User: The target is a DUF1572 domain-containing protein from Saprospirales.

Target sequence: MSAQAITEALVTEVNFRLFEECVPRIKNCLERLPDEKIWWRPNTSSNSIGNLILHLCGNVRQWIISGVGEETDVRRRSEEFDERGPVAREKLLALLDALEPDVRRVLAKVDPEDLMTVKPVQVYEHTVLTMLVHVTEHFSYHTGQIAWITKMLKDEDLGFYAGEDLG

Starting binder: GLLDLDEQEQRARARELVRTDPRFKEIFRAFAKANNIHYAGRGEEDAELPPLDESELTEEERQFVEILKKNPPF

The two are predicted to dock like this:
């Protein structure tokens, strides 16, 4: 197993987890919910699905496009969490869809010698390998949160309506 | 001060301070230890670092810590 083959397998795995696994699950969640529930928050300390999607896009662009890809970091992290809507679901979907071509372009240039290269990202320094692992686990983490919130809201809505139908 | 810079400049300036100034590097390492933050070059010697005493920071050092607090690794 060559270092090139390992690198190709890693890049393939990152792309699969983000774009074949997580993004389709997020899109499925959005299809199940009315627009207003996308921005619903369970309390003032918690984030909505809309906030989590903005956050995922910001993280990927900062860590892959800017970190691995060495492109200018223009992320405004606070705005991802300050947003309360209305941001149209179509805009959220477009932000998610725009990630894939940009990430694939950057990752296609990663060579085996790049994996251990230390680069600046955010306020830190990390190897390319660490940044790839971080983005992958972070994306999956919040995809799980989005799915959990969606399940809670859908069941709560159905249960509440069913509870009122006493006939 | 540091917090008057926009977010992009704050991040770049913070990285520069850690790279060029031993005192800011010490503050960064203590902050990362206290908050379980991973970074390139973190090692076993970091476990022996004393806790950061925020009451003894200069104004510029306090603003640096605020930048770190606003930029968690995710």
């Amino acid at each position: 197993m060559s270092a090139q083959a390992i690198t190709e397998a890693l890049v393939t795995e990152v792309n699969f987890r983000l774009f074949e696994e997580c993004v389709p699950r997020i899109k499925n969640c959005l299809e199940r919910l009315p627009d207003e529930k996308i921005w619903w928050r369970p309390n003032t300390s918690s984030n909505s699905i809309g906030n989590l999607i903005l956050h995922l896009c910001g993280n990927v662009r900062q860590w892959i496009i800017s970190g691995v890809g060495e492109e200018t970091d223009v992320r405004r992290r606070s705005e991802e969490f300050d947003e309360r809507g209305p941001v149209a679901r179509e805009k959220l979907l477009a932000l998610l869809d725009a990630l894939e071509p940009d990430v694939r372009r950057v990752l296609a240039k990663v060579d085996p010698e790049d994996l251990m290269t230390v680069k600046p990202v955010q306020v830190y320094e990390h190897t390319v390998l660490t940044m790839l692992v971080h983005v992958t686990e972070h994306f999956s983490y919040h995809t799980g949160q989005i799915a959990w919130i969606t399940k809670m809201l859908k069941d709560e809505d159905l249960g509440f309506y069913a509870g009122e139908d006493l006939g | 001060g540091l917090l008057d810079l926009d977010e992009q400049e704050q991040r770049a300036r913070a990285r520069e301070l850690v790279r060029t100034d031993p005192r800011f590097k010490e503050i960064f390492r203590a902050f990362a230890k206290a908050n379980n933050i991973h970074y390139a070059g973190r090692g076993e010697e970091d476990a022996e670092l004393p806790p950061l005493d925020e009451s003894e920071l200069t104004e510029e050092e306090r603003q640096f810590v605020e930048i770190l607090k606003k930029n968690p690794p995710f």

Model: None of these binders has been made or tested, so all structures and binding effects are predictions.

User: Binder loop residue Ala40 rests against target Val118 and Glu125, with a backbone-to-backbone hydrogen bond to Glu125. Would the Ala40 to Asn mutant bind less well than the starting design?

Model: No, about as well in the prediction, so the start remains the best design so far. Asn40 stops packing against Glu125 but keeps the Val118 contact and the backbone bond, which probably matters more than the side chain.

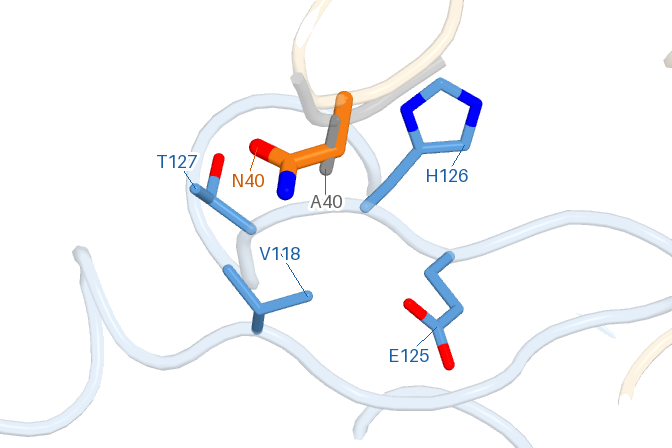
Ala40 to Asn near target Val118 and Glu125, with the old side chain gray, the new one orange and target residues blue. In every panel, a dashed line is a polar contact in that particular model; some don't hold up in repeat predictions, and the text doesn't count them.

User: Arg11, in the binder's first helix, forms a salt bridge with target Asp73, bonds to the backbones of Asp73 and Arg75, and touches Gln122 and Val123. Binder Asn35 has no stable contact. Gain, loss or no change from Arg11 to Gln with Asn35 to His?

Model: No predicted change, so neither is kept. Gln11 trades arginine's bonds for one to target Gln62 and keeps the packing, while binder Gln8 gains a bond to the target Arg75 backbone. His35 has no lasting contact either.

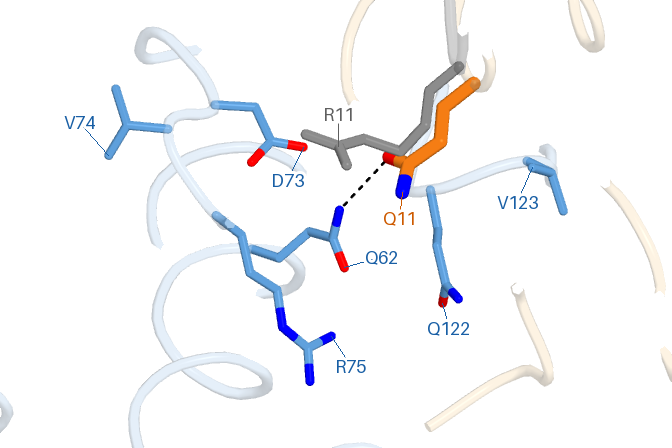
Arg11 to Gln near target Gln62, Asp73 and Arg75.

User: Does Arg11 to Gln alone, removing that same salt bridge, raise, lower or preserve binding?

Model: It preserves predicted binding, and the start stays. Gln11 again reaches target Gln62, and binder Gln8 bonds to target Asp73 and the Arg75 backbone. These bonds plausibly compensate for the lost ones.

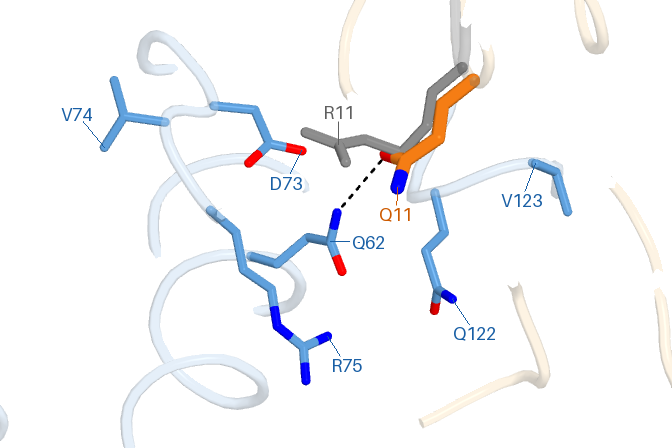
Arg11 to Gln near target Gln62, Asp73 and Gln122.

User: The binder's last residue, Phe74, lies against target His138 and bonds through its backbone to Arg77. Binder loop residue Arg42 has no stable contact. If I introduce Phe74 to Asp and Arg42 to Glu, does binding go down?

Model: No, it is predicted to go up, making this the best design so far, with both edits carried forward. Asp74 forms a salt bridge with target Arg77, touches His55, and bonds through its backbone to Asn59 and Arg75. This polar site seems to suit it, though Glu42, without making stable contact, could also contribute.

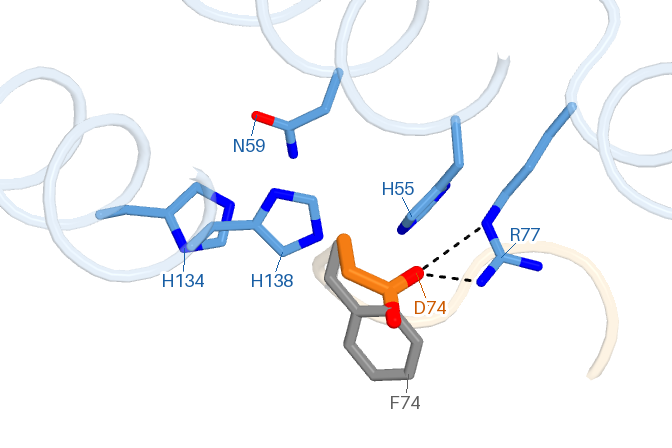
Phe74 to Asp near target His55, Asn59 and Arg77.

User: Would Asp74 to Asn, removing the charge that pairs with target Arg77, bind less well than the best design so far?

Model: No, it is expected to bind about as well, and Asp74 stays. Asn74 hydrogen-bonds to target Arg77 and touches His55 and His138. A neutral polar group of the same size apparently suffices.

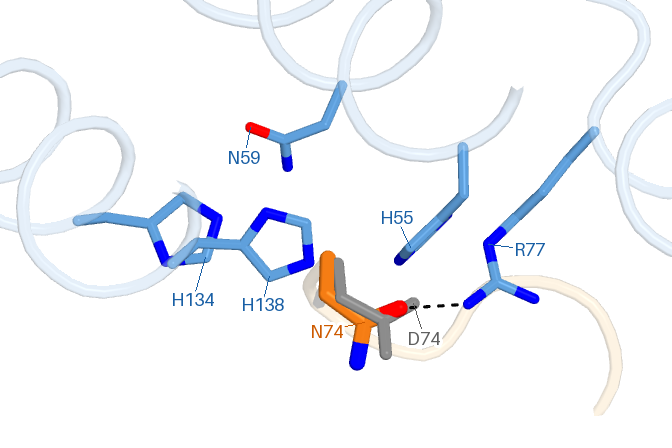
Asp74 to Asn near target His55, Arg77 and His138.

User: Binder Ala40 has its backbone bond to target Glu125, and Ile67, in the fourth helix, only grazes target Val123. Gain, loss or no change from Ala40 to Pro with Ile67 to Val?

Model: A predicted loss, so both are dropped. Pro40 touches target Glu125 and His126 but loses Val118 and the backbone bond, and binder His38 lets go of His126. Proline has no amide hydrogen to donate, a likely cause, although Val67, still grazing Val123, cannot be excluded.

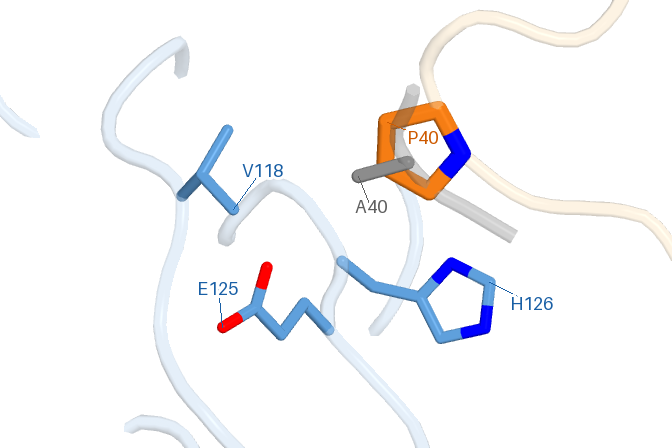
Ala40 to Pro near target Val118, Glu125 and His126.

User: Phe28, in the binder's second helix, sits against target Tyr124. Does Phe28 to Trp raise, lower or preserve binding?

Model: The prediction preserves it, and Phe28 stays. Trp28 keeps the Tyr124 contact and bonds to the target Val123 backbone, but binder Arg15 stops packing against target Pro120 and Val123. Gains and losses may cancel.

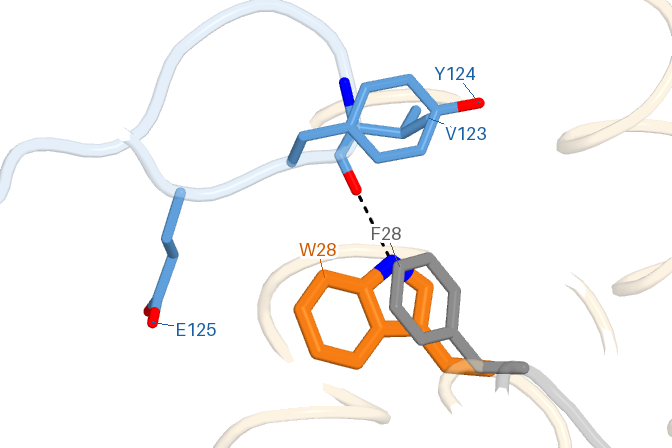
Phe28 to Trp near target Val123 and Tyr124.

User: Binder Arg11 holds target Asp73 and the Arg75 backbone, and binder loop residue Ile37 leans on target Tyr124. If I introduce Arg11 to Lys and Ile37 to Val, does binding go down?

Model: Yes, predicted binding drops, so neither is kept. Lys11 retains the salt bridge but not the backbone bond, and binder Glu7 loses contacts with target Arg76 and Arg77. Val37 still meets Tyr124, with a smaller side chain. Either edit could be responsible.

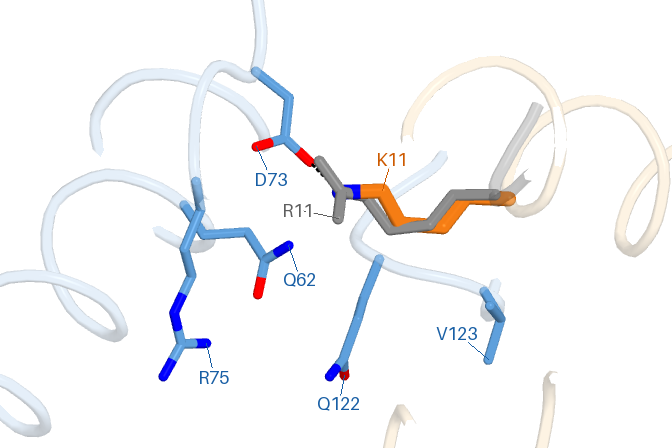
Arg11 to Lys near target Asp73 and Arg75.

User: Gln8, in the binder's first helix, touches target Val74, and Pro73, in its tail, packs against target Trp63 and Tyr124, with a backbone bond to His134. Would Gln8 to Thr with Pro73 to Phe bind less well?

Model: No, about as well by prediction, and neither carries forward. Phe73 adds packing against target His126 and His134 and backbone bonds to Gln122 and Tyr124, while Thr8 only brushes the target. One edit may offset the other.

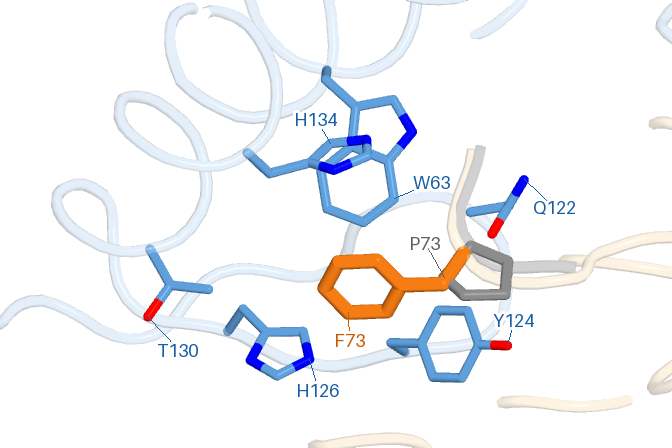
Pro73 to Phe near target Trp63, Tyr124, His126 and His134.

User: Binder Asp74 contacts target His55, Asn59, Arg75 and Arg77. Gain, loss or no change from Asp74 to Leu?

Model: A computed loss, so Asp74 stays. Leu74 only packs against target His138. Its side chain cannot hydrogen-bond to Arg77 as Asp and Asn can, which probably loosens the tail.

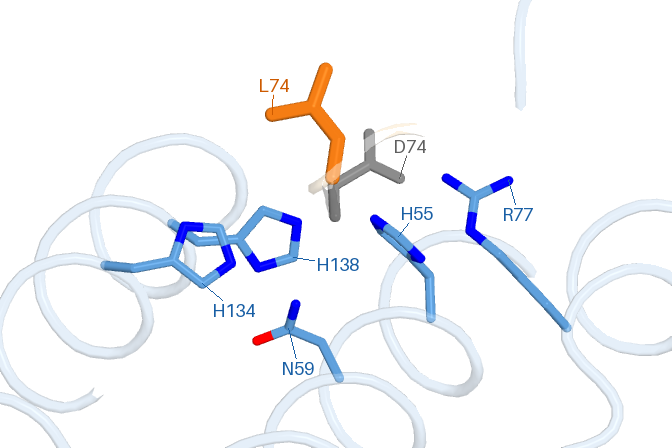
Asp74 to Leu near target His55, Arg77 and His138.

User: Back at binder Gln8, which touches target Val74, does Gln8 to Ile raise, lower or preserve binding?

Model: It lowers predicted binding sharply and is discarded. The binder can no longer be placed reliably, so there are no new contacts to interpret. Since similarly branched Thr is tolerated alongside Phe73, lost polarity may be the trouble.

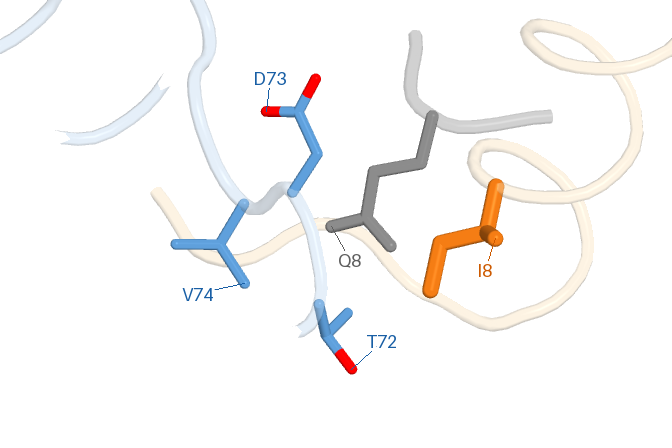
Gln8 to Ile near target Asp73 and Val74.

User: Binder Ala14, in the first helix, and Ile67 each just skim target Val123. If I introduce Ala14 to Gly and Ile67 to Ala, does binding go down?

Model: Yes, it falls steeply in the prediction, with no trustworthy bound arrangement, and both are dropped. Such faint contacts don't explain this. Glycine destabilizes helices and alanine removes hydrophobic bulk, so either might undermine the binder's fold.

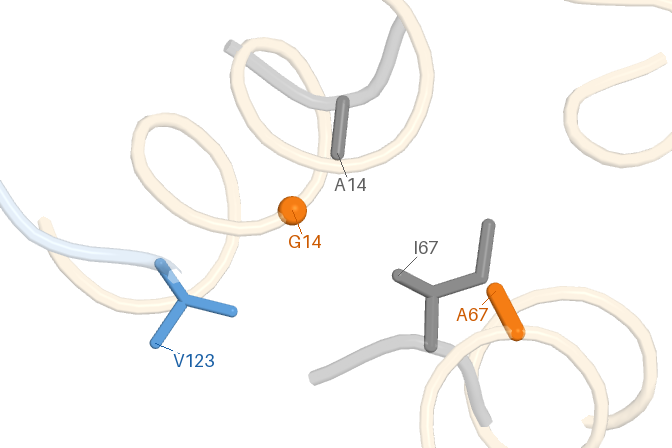
Ala14 to Gly and Ile67 to Ala near target Val123.

User: In the best design so far, with Glu42 and Asp74, Arg11 still bonds to target Asp73 and Arg75. Would Arg11 to Gln bind less well here?

Model: No, it is predicted to bind better, and this becomes the best design so far. Gln11 bonds to target Gln62, binder Gln8 takes over target Asp73 and the Arg75 backbone, and binder Glu7 adds a bond to the target Ser78 backbone. That network may seat the helix better. Much of it also appears in the starting background, so the contacts don't explain why it helps only now.

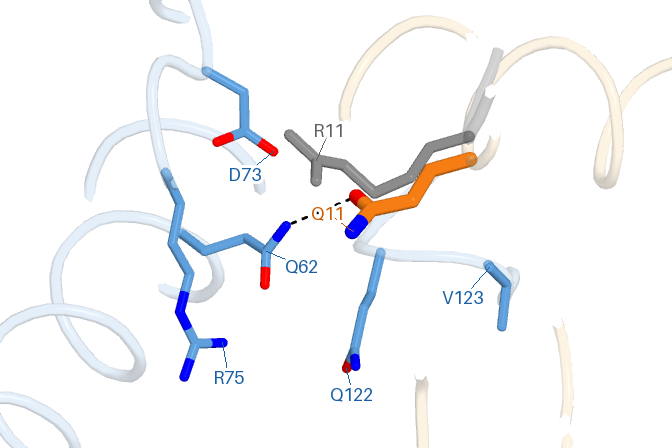
Arg11 to Gln near target Gln62, Asp73 and Arg75.

User: Pro72, in the binder's tail, rests on target Arg77 and bonds through its backbone to Gln122. Gain, loss or no change from Pro72 to Arg?

Model: A predicted loss, so Pro72 stays. Arg72 makes backbone bonds to both residues but loses the packing, and binder Asp74 leaves target His55 and Asn59. A flexible, positive residue beside target Arg77 probably unsettles the tail, despite some new bonds.

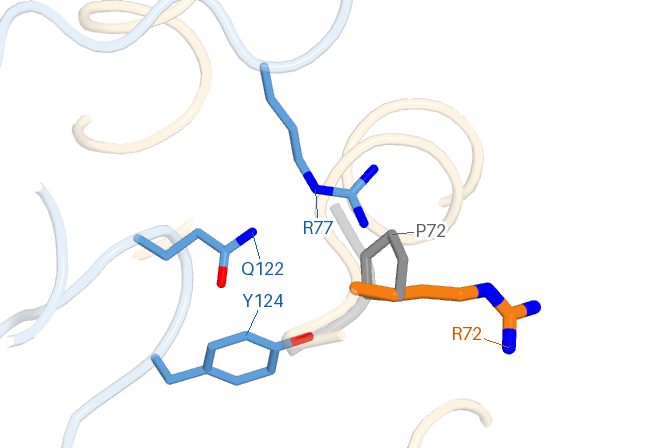
Pro72 to Arg near target Arg77 and Gln122.

User: Binder Gln8 now bonds to target Asp73 and Arg75, while binder Ile67 skims target Val123. Does Gln8 to Tyr with Ile67 to Phe raise, lower or preserve binding?

Model: It lowers modelled binding, and neither is kept. Tyr8 hardly reaches target Asp73 and loses both bonds. Phe67 packs against target Val123, but binder Gln11 and Leu68 lose that contact. Either ring might disturb the fit.

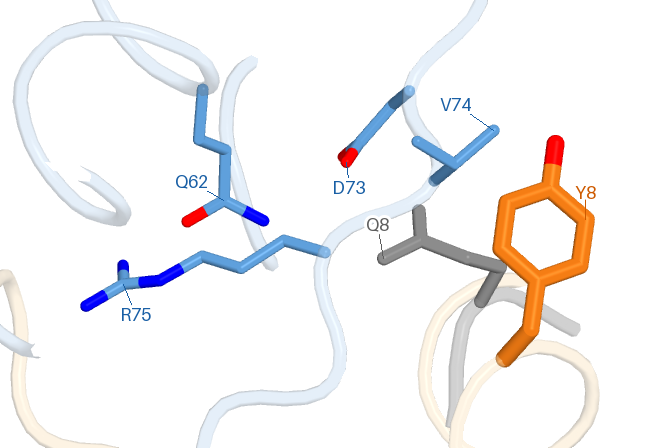
Gln8 to Tyr near target Asp73 and Arg75.

User: Binder Pro73 sits against target Trp63 and Tyr124. If I introduce Pro73 to Ile, does binding go down?

Model: Yes, it is expected to drop, so Pro73 stays. Ile73 keeps both contacts, adding target His134 and a backbone bond to Tyr124, so the contacts don't explain the loss. Perhaps a ring, as in Pro or Phe, fits these aromatics better.

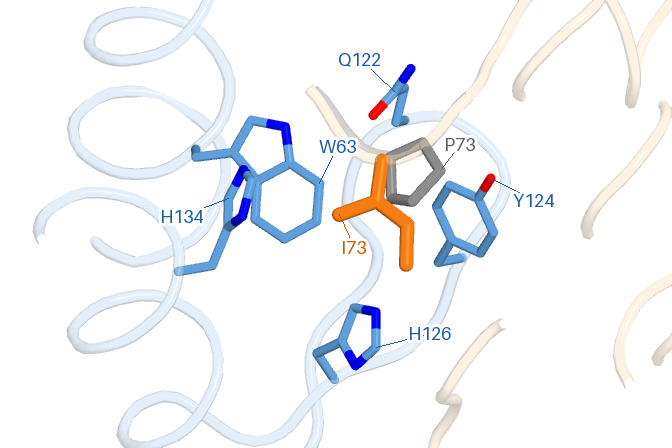
Pro73 to Ile near target Trp63, Tyr124 and His134.

User: Binder Asp74 pairs with target Arg77, touches His55 and His138, and makes backbone bonds to Asn59, Arg75 and Gln122. Would the Asp74 to Glu mutant bind less well?

Model: Yes, less well in the prediction, and Asp74 stays. Glu74 keeps the salt bridge and hydrogen-bonds to target His55, but loses Asn59. Since Asn is tolerated and Leu is not, the site seems to favor a short polar side chain more than charge itself.

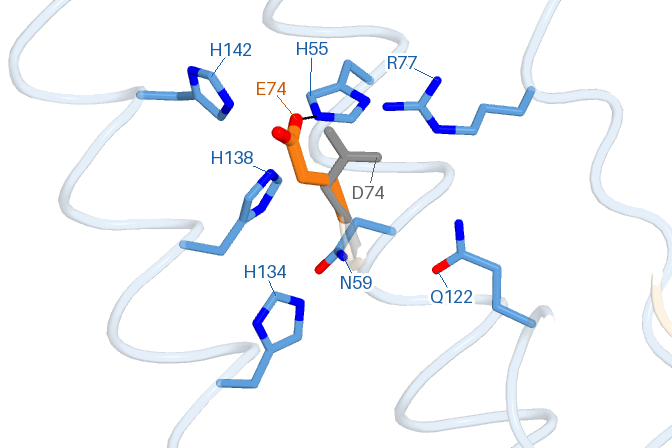
Asp74 to Glu near target His55, Asn59 and Arg77.

User: Glu7, in the binder's first helix, touches target Arg76 and bonds to Ser78 and the Arg77 backbone. Binder Ile37 leans on target Tyr124. Gain, loss or no change from Glu7 to Pro with Ile37 to Leu?

Model: A predicted loss, so both are dropped. Pro7 keeps only the Arg76 packing, Leu37 scarcely reaches Tyr124, and binder Asn71 loses target Gln122. Both edits thin the interface, so either could be the cause.

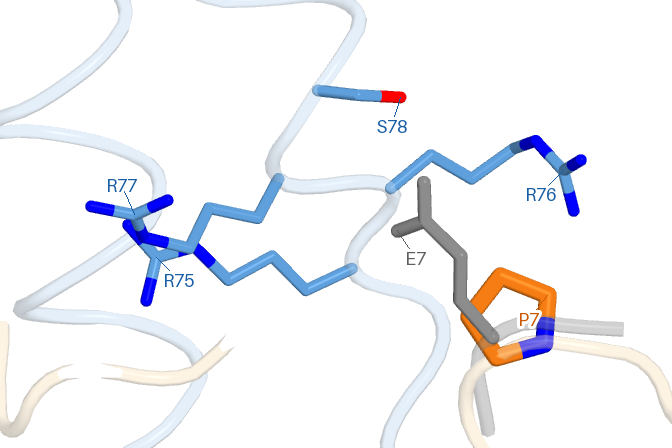
Glu7 to Pro near target Arg76, Arg77 and Ser78.

User: Which design is best overall, and what does this target want?

Model: The best combines Arg11 to Gln, Arg42 to Glu and Phe74 to Asp. It has a confidently modelled interface and is predicted to bind far better than the start.

Final binder: GLLDLDEQEQQARARELVRTDPRFKEIFRAFAKANNIHYAGEGEEDAELPPLDESELTEEERQFVEILKKNPPD

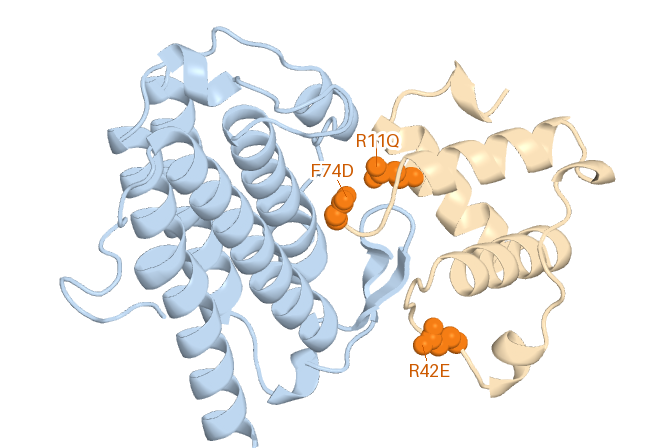
The final complex, with the target pale blue, the binder pale orange and side chains that differ from the start as orange spheres.

The predictions favor polar side chains on the binder's first helix: Glu7 against target Arg76 to Ser78, Gln8 at target Asp73 and Arg75, and Gln11 at target Gln62. Around target Val123 and Tyr124, they favor packing from binder Arg15, Ile37, Leu68 and an aromatic at 28. Binder His38, Ala40 and Asn71 supply backbone bonds to target Tyr124 through His126. In the binder's tail, they favor prolines at 72 and 73, then a short polar Asp or Asn at 74 facing target Arg77.

They disfavor Ile at binder positions 8 and 73, Arg at 72, and Leu or Glu at 74. With less certainty, because these edits come in pairs, they also argue against proline at 7 or 40, Tyr at 8, Lys at 11, glycine at 14, and replacing Ile37 or Ile67.